A tyrosine on one strand of the target, a Rieske domain-containing protein, is the landmark of this site, with a proline and an aspartate in the loop just beyond it. The binder is an antibody Fv, numbered sequentially along each chain.

Target sequence: MSDRRCPAAHLDDPTVCGGPVVVTVLDRFNAGADGCEHHGARLLASLDGGRIYPLPDAPPGASIRVFKAAASIRPFCWLDGPRTAPSQLSRAENHTQSGR

Starting design: VH: QVQLVQSGAEVKKPGASVKVSCKASGYTSSFDYVNWMRQAPGQGLEWMGWINTNDGKTTYADKFQGRVTFTLDTSISTAYMELSRLRSDDTAVYYCARKGGAIPLLAYWGQGTLVTVSS VL: DVVMTQSPLSLPVTLGQPASISCRSSQSLVYSNGVTFLHWYLQKPGQSPQLLIYLVSNRASGVPDRFSGSGSGTDFTLKISRVEAEDVGVYYCMQWSGSSITFGQGTKLEIK

Predicted starting complex, target first:
Amino acid sequence: MSDRRCPAAHLDDPTVCGGPVVVTVLDRFNAGADGCEHHGARLLASLDGGRIYPLPDAPPGASIRVFKAAASIRPFCWLDGPRTAPSQLSRAENHTQSGR
Amino acid sequence: QVQLVQSGAEVKKPGASVKVSCKASGYTSSFDYVNWMRQAPGQGLEWMGWINTNDGKTTYADKFQGRVTFTLDTSISTAYMELSRLRSDDTAVYYCARKGGAIPLLAYWGQGTLVTVSS
Amino acid sequence: DVVMTQSPLSLPVTLGQPASISCRSSQSLVYSNGVTFLHWYLQKPGQSPQLLIYLVSNRASGVPDRFSGSGSGTDFTLKISRVEAEDVGVYYCMQWSGSSITFGQGTKLEIK
Repeated sequence: MSDRRCPAAHLDDPTVCGGPVVVTVLDRFNAGADGCEHHGARLLASLDGGRIYPLPDAPPGASIRVFKAAASIRPFCWLDGPRTAPSQLSRAENHTQSGR
Repeated sequence: QVQLVQSGAEVKKPGASVKVSCKASGYTSSFDYVNWMRQAPGQGLEWMGWINTNDGKTTYADKFQGRVTFTLDTSISTAYMELSRLRSDDTAVYYCARKGGAIPLLAYWGQGTLVTVSS
Repeated sequence: DVVMTQSPLSLPVTLGQPASISCRSSQSLVYSNGVTFLHWYLQKPGQSPQLLIYLVSNRASGVPDRFSGSGSGTDFTLKISRVEAEDVGVYYCMQWSGSSITFGQGTKLEIK
């Protein structure tokens, strides 16, 4: 009987899990959390130098889907406030700016 | 502090089965893997497989497929390993170990259970 | 099937001298994002194995800084800068990539 969200869900993030726990997200210092694809992507997007890999029995493509989803998510997307610095924007947004 | 306590030593005859328990204390996580290893006298560590404590799904090493079964009793935080059709070369210390965190490694180990198979 | 091969299998060392243990995998342990799933364990006499080094080079909690790990791809090394009596035991490298765990054969370190 589990009514708790996956470890990757930040306490201030109000969203529900988007499926089973299938990925591990690590920061630059090898600290991390296991997560569903939804919260794994939000956590990965919020880490500087974050890394992702599938749990041992995850379905195929889980880490790839999370990696791709994270590219369009702004760091700490559950927080309000202006987004003016590159560190506050998604990877996709920063790439579009530099590619011009 | 997480501790894994295994059941006591067993003496079995060839052809029998043995069931070893591994009880976790200190905390219980619903997102873990319990691994089973064995170590024959004077030999190295050999991985037997794991059970995912969240959904009960098992993965067995090829060598043990068909002879080993992993089960859980989550109400008492206990995992079980049953090895059937025992042979003399199954004599070993059997260990349980848990992933315990985000990194796929064996962070916490039980004390081991000696299983002796002799006629 | 990932095969882990250690050398040497027996390592007599004089107290205070350095020691080096090699571990090779039959295939690359580097995941696509650069993570390498290689760990080292020490099993002291009469004890269960304990984590020593994780993800190639990170010391587990309480492990003295005379222990270091290095390597990449398929070749990995555990070094002890100055061997102490408490370092006696069997050292195992271990990989956990995907659906299986594999240990090396073990290296027995003894004081000579």

Every structure here is predicted, and every outcome is computed from those structures rather than measured. Each design is built on and compared with the reference, the best design so far.

## Design 1

Problem: Heavy-chain K99, in CDR-H3, forms a salt bridge with target D34. What follows from substituting K to Q at position 99?

Solution: Predicted affinity decreases, and the binder cannot be placed reliably. Glutamine is polar but neutral, so losing the charge pair is the likely cause.

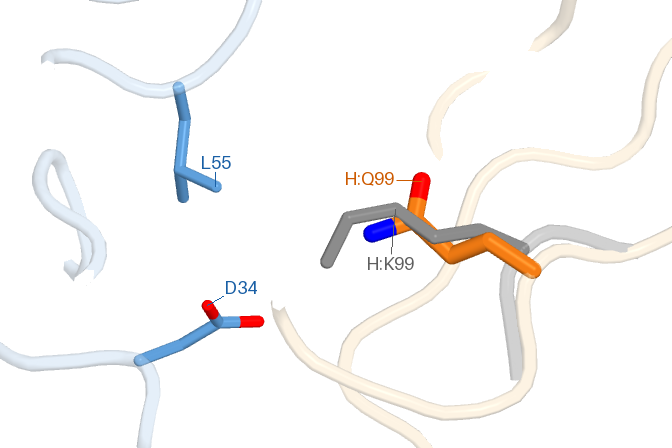
Heavy-chain K to Q at position 99, overlaid on the reference pose near target D34 and L55, with the old side chain gray, the new orange and target residues blue. Dashes in these pictures mark polar contacts in a single prediction; the discussion ignores those that don't recur across predictions.

## Design 2

Problem: Light-chain W96, in CDR-L3, rests against target P56. How does W to R at position 96 fare?

Solution: It ranks lower. No dependable pose emerges, but flexible, charged arginine probably cannot replace the flat face that tryptophan offers proline.

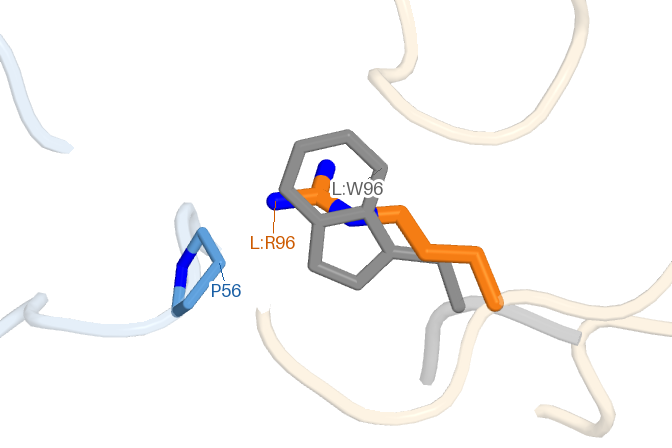
Light-chain W to R at position 96, beside target P56.

## Design 3

Problem: Light-chain F37, in CDR-L1, lies against target Y53, while light-chain N58, in CDR-L2, grazes target N30. What happens with F to I at position 37 plus N to H at position 58?

Solution: The pair is predicted to impair binding, and its contacts are uncertain. Lost aromatic packing is plausible, though neither substitution is tested alone.

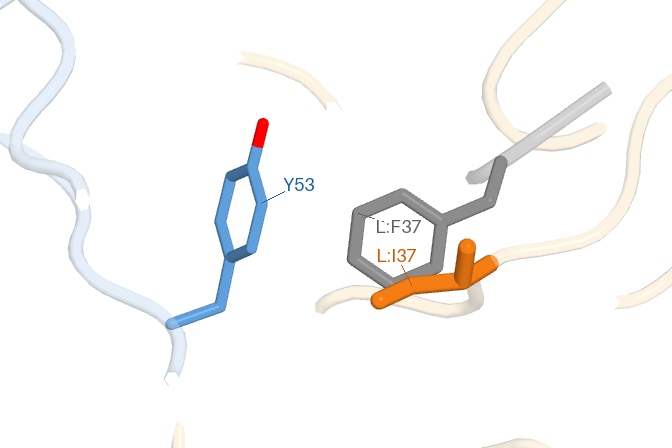
Light-chain F to I at position 37, beside target Y53.

## Design 4

Problem: Heavy-chain K99 still pairs with target D34. What does K to H at position 99 do?

Solution: This is a predicted loss, with no reliable pose. Histidine is shorter and mostly uncharged at neutral pH, so it probably cannot sustain the salt bridge.

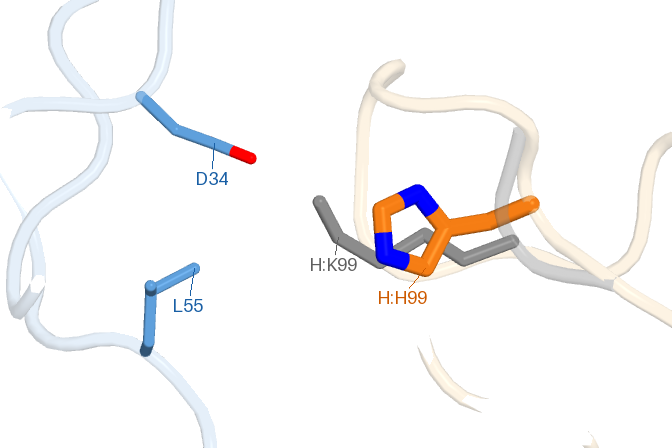
Heavy-chain K to H at position 99, overlaid on the reference pose near target D34 and L55.

## Design 5

Problem: Light-chain Y54, in the framework, and light-chain N58 both brush target N30. What comes of Y to R at position 54 with N to S at position 58?

Solution: The ranking is about the same, and the reference stays. Both new residues still only skim target N30, suggesting a peripheral role.

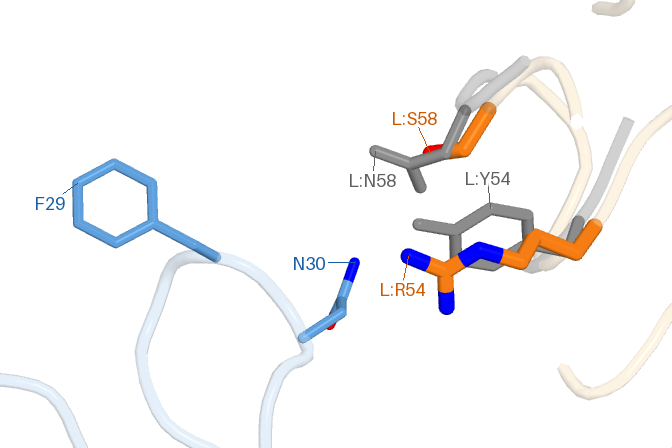
Light-chain Y to R at position 54 and N to S at position 58, near target F29 and N30.

## Design 6

Problem: Light-chain S99, in CDR-L3, has marginal contact with target P56. Does S to N at position 99 matter?

Solution: It is predicted to be harmless, but is not kept. Asparagine makes similarly faint contact, so this polar exchange appears to alter little.

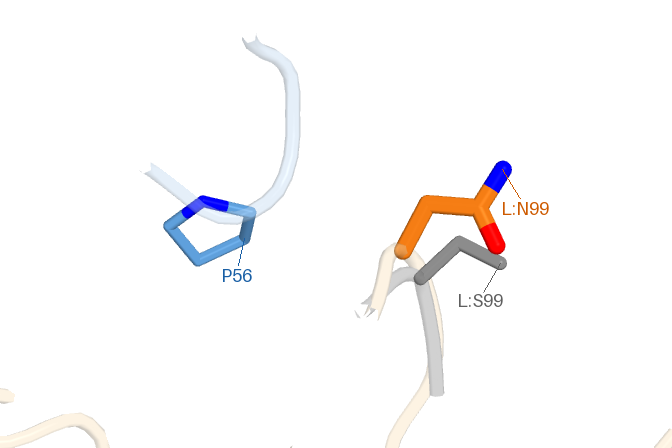
Light-chain S to N at position 99, near target P56.

## Design 7

Problem: Heavy-chain K99 pairs with target D34, and light-chain N33, in CDR-L1, hydrogen-bonds to the backbone of target I52. How do K to R at position 99 and N to S at position 33 fare together?

Solution: Predicted affinity increases, and both enter the reference. Arginine keeps the salt bridge, while serine trades the hydrogen bond for packing against target R51. Arginine's broad charged tip may suit the aspartate better, but either substitution could be responsible.

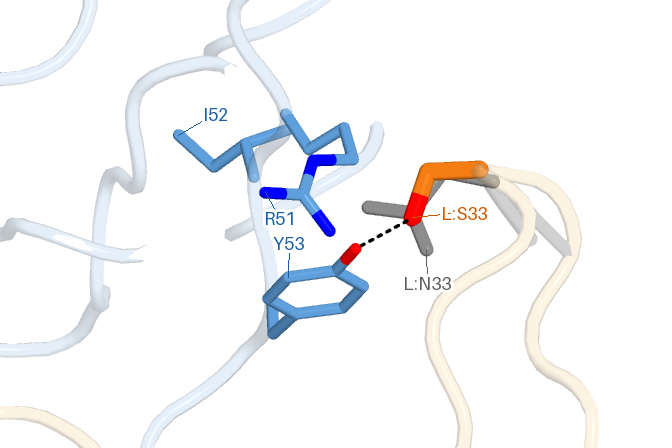
Light-chain N to S at position 33, near target R51, I52 and Y53.

## Design 8

Problem: Heavy-chain Y33, in CDR-H1, contacts target P56 and D57 and hydrogen-bonds to the latter, while light-chain W96 meets the same proline. What follows from Y to F at position 33 with W to S at position 96?

Solution: The predicted loss is large, and the pose is unresolved. Phenylalanine lacks the hydrogen-bonding hydroxyl and serine lacks the broad ring, so either or both may loosen the hold on this loop.

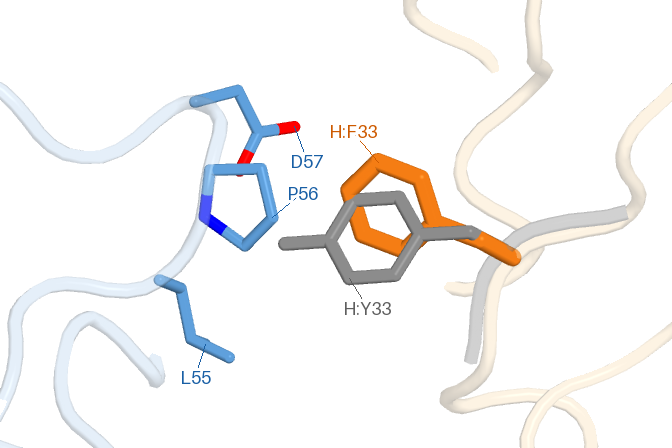
Heavy-chain Y to F at position 33, overlaid on the reference pose near target L55, P56 and D57.

## Design 9

Problem: Light-chain N58 only grazes target N30. What about N to R at position 58?

Solution: It is predicted to be harmful, leaving no trustworthy pose. The faint original contact does not explain this. Serine is tolerated here in Design 5, alongside another substitution, so arginine's size or charge may be at fault.

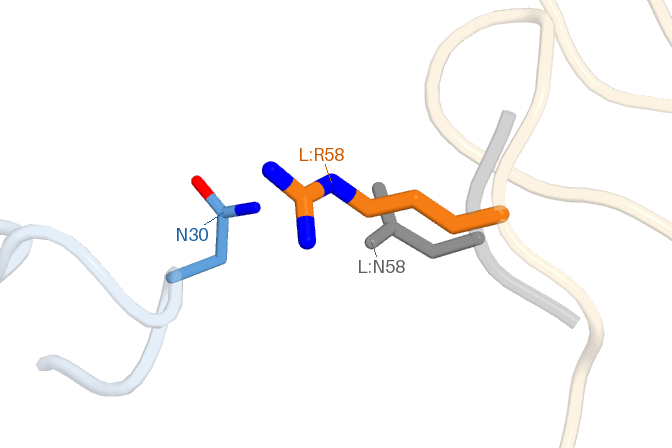
Light-chain N to R at position 58, near target N30.

## Design 10

Problem: Heavy-chain D55, in CDR-H2, has no consistent target contact, though it lies near target D57 in the starting design. What does D to T at position 55 do?

Solution: It ranks higher and becomes the reference. Threonine lightly touches target D57, and heavy-chain W50 and K57 now pack against that aspartate. Target L26 gains contact with light-chain V35 and loses it with heavy-chain I103. Relief of repulsion between negative charges probably lets CDR-H2 settle closer.

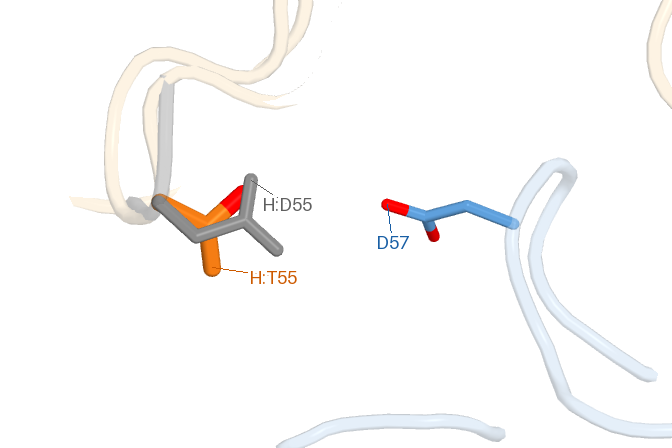
Heavy-chain D to T at position 55, near target D57.

## Design 11

Problem: Heavy-chain R99 bridges to target D34, and light-chain Y31, in CDR-L1, lies against target Y53 and P54. What results from R to I at position 99 with Y to P at position 31?

Solution: Predicted affinity decreases sharply, and new contacts cannot be assigned. Isoleucine removes the charge, while proline removes an aromatic ring and constrains the backbone. Both could contribute.

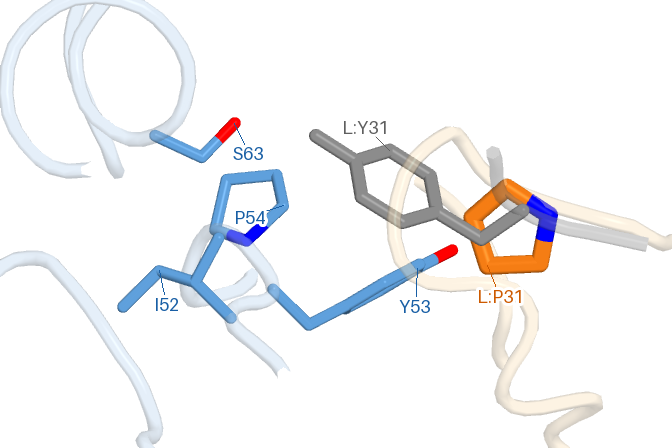
Light-chain Y to P at position 31, overlaid on the reference pose near target I52, Y53, P54 and S63.

## Design 12

Problem: Heavy-chain S29, in CDR-H1, makes no lasting target contact. How does S to H at position 29 rank?

Solution: It is about level with the reference, which stays. Histidine finds no steady partner either, which likely explains the indifference.

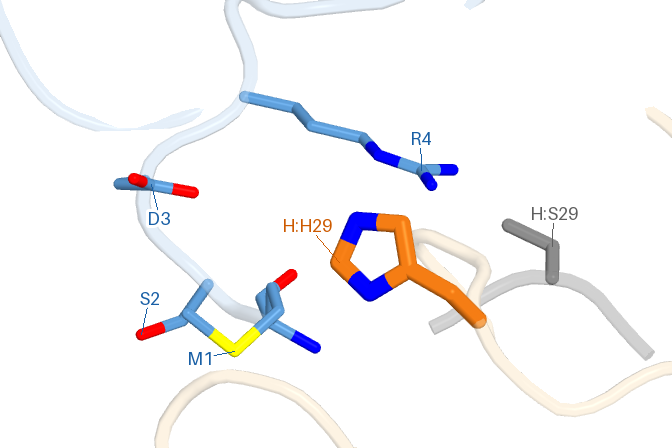
Heavy-chain S to H at position 29, with target M1, S2, D3 and R4.

## Design 13

Problem: Heavy-chain N54, in CDR-H2, also lacks a regular target partner. What is the effect of N to Q at position 54?

Solution: Predicted affinity is essentially unchanged, so the reference stays. The longer glutamine reaches target P20 and V21 and hydrogen-bonds to the latter's backbone. The cost of immobilizing it and stripping away its water may offset those contacts.

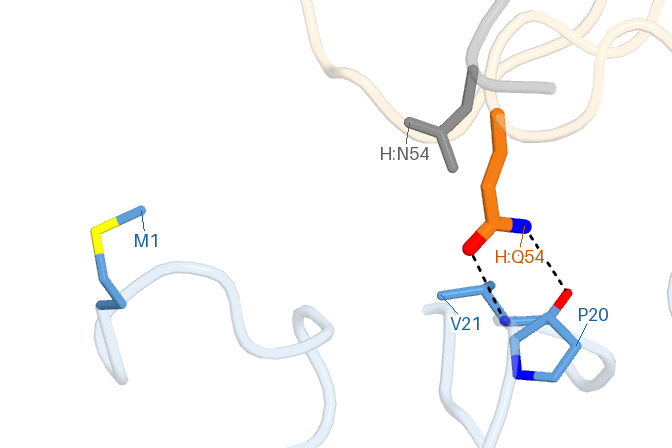
Heavy-chain N to Q at position 54, with target M1, P20 and V21.

## Design 14

Problem: Light-chain Y31 sits against target Y53 and P54. What happens with Y to H at position 31?

Solution: A large predicted gain makes this the reference. Histidine keeps both contacts, and light-chain V35 gains packing against target Y53. The smaller ring may let CDR-L1 fit more snugly, though the contacts hardly explain the size of the gain.

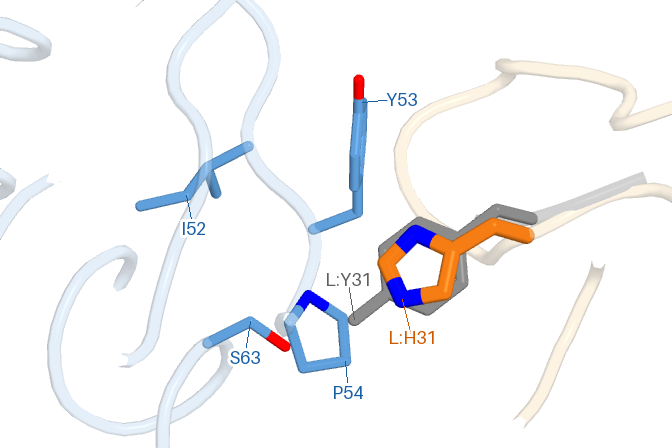
Light-chain Y to H at position 31, near target I52, Y53, P54 and S63.

## Design 15

Problem: Heavy-chain W50, in CDR-H2, contacts target P56 and D57. How does W to K at position 50 fare?

Solution: It ranks far lower, without a reliable pose. Lysine could in principle pair with the aspartate, but that apparently cannot replace a broad ring against the proline.

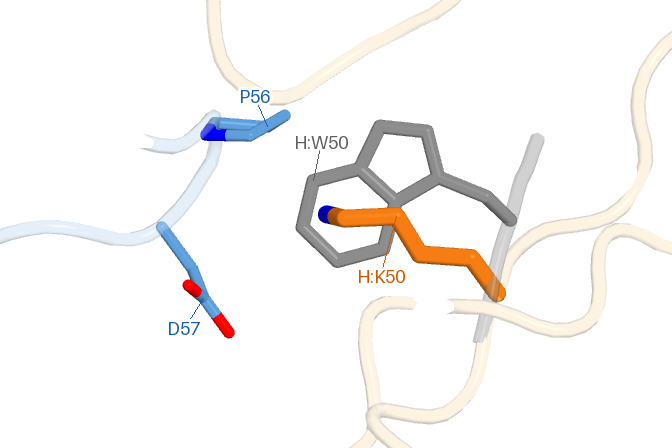
Heavy-chain W to K at position 50, near target P56 and D57.

## What the predictions favor

Design 14 is the overall best and ranks far above the start. Its heavy-chain substitutions are D to T at position 55 and K to R at position 99. Its light-chain substitutions are Y to H at position 31 and N to S at position 33.

Final design: VH: QVQLVQSGAEVKKPGASVKVSCKASGYTSSFDYVNWMRQAPGQGLEWMGWINTNTGKTTYADKFQGRVTFTLDTSISTAYMELSRLRSDDTAVYYCARRGGAIPLLAYWGQGTLVTVSS VL: DVVMTQSPLSLPVTLGQPASISCRSSQSLVHSSGVTFLHWYLQKPGQSPQLLIYLVSNRASGVPDRFSGSGSGTDFTLKISRVEAEDVGVYYCMQWSGSSITFGQGTKLEIK

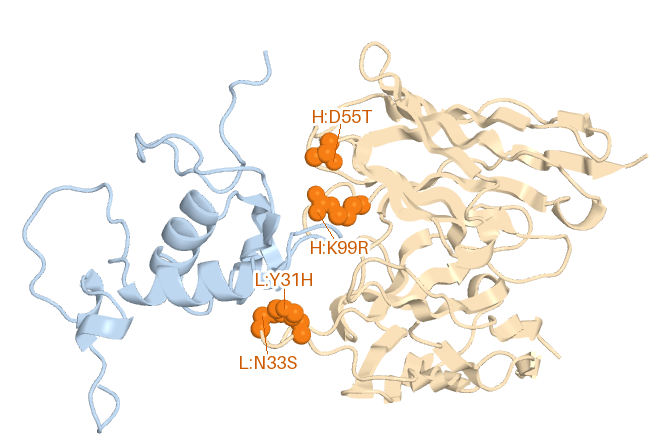
The final complex, with the target pale blue, the binder pale orange and side chains that differ from the start as orange spheres.

The predictions favor a long, positive side chain at heavy-chain position 99, facing target D34. Around target P56 they favor aromatic rings: heavy-chain W50, light-chain W96 and probably heavy-chain Y33, which joins heavy-chain N52 in hydrogen-bonding to target D57. Against target Y53 and P54 they prefer histidine to tyrosine at light-chain position 31, with light-chain V35 and F37 and heavy-chain P104 also surrounding the target tyrosine.

They disfavor removing the charge opposite target D34, replacing either tryptophan with a flexible charged residue, placing an acid at heavy-chain position 55 near target D57, and putting arginine at light-chain position 58.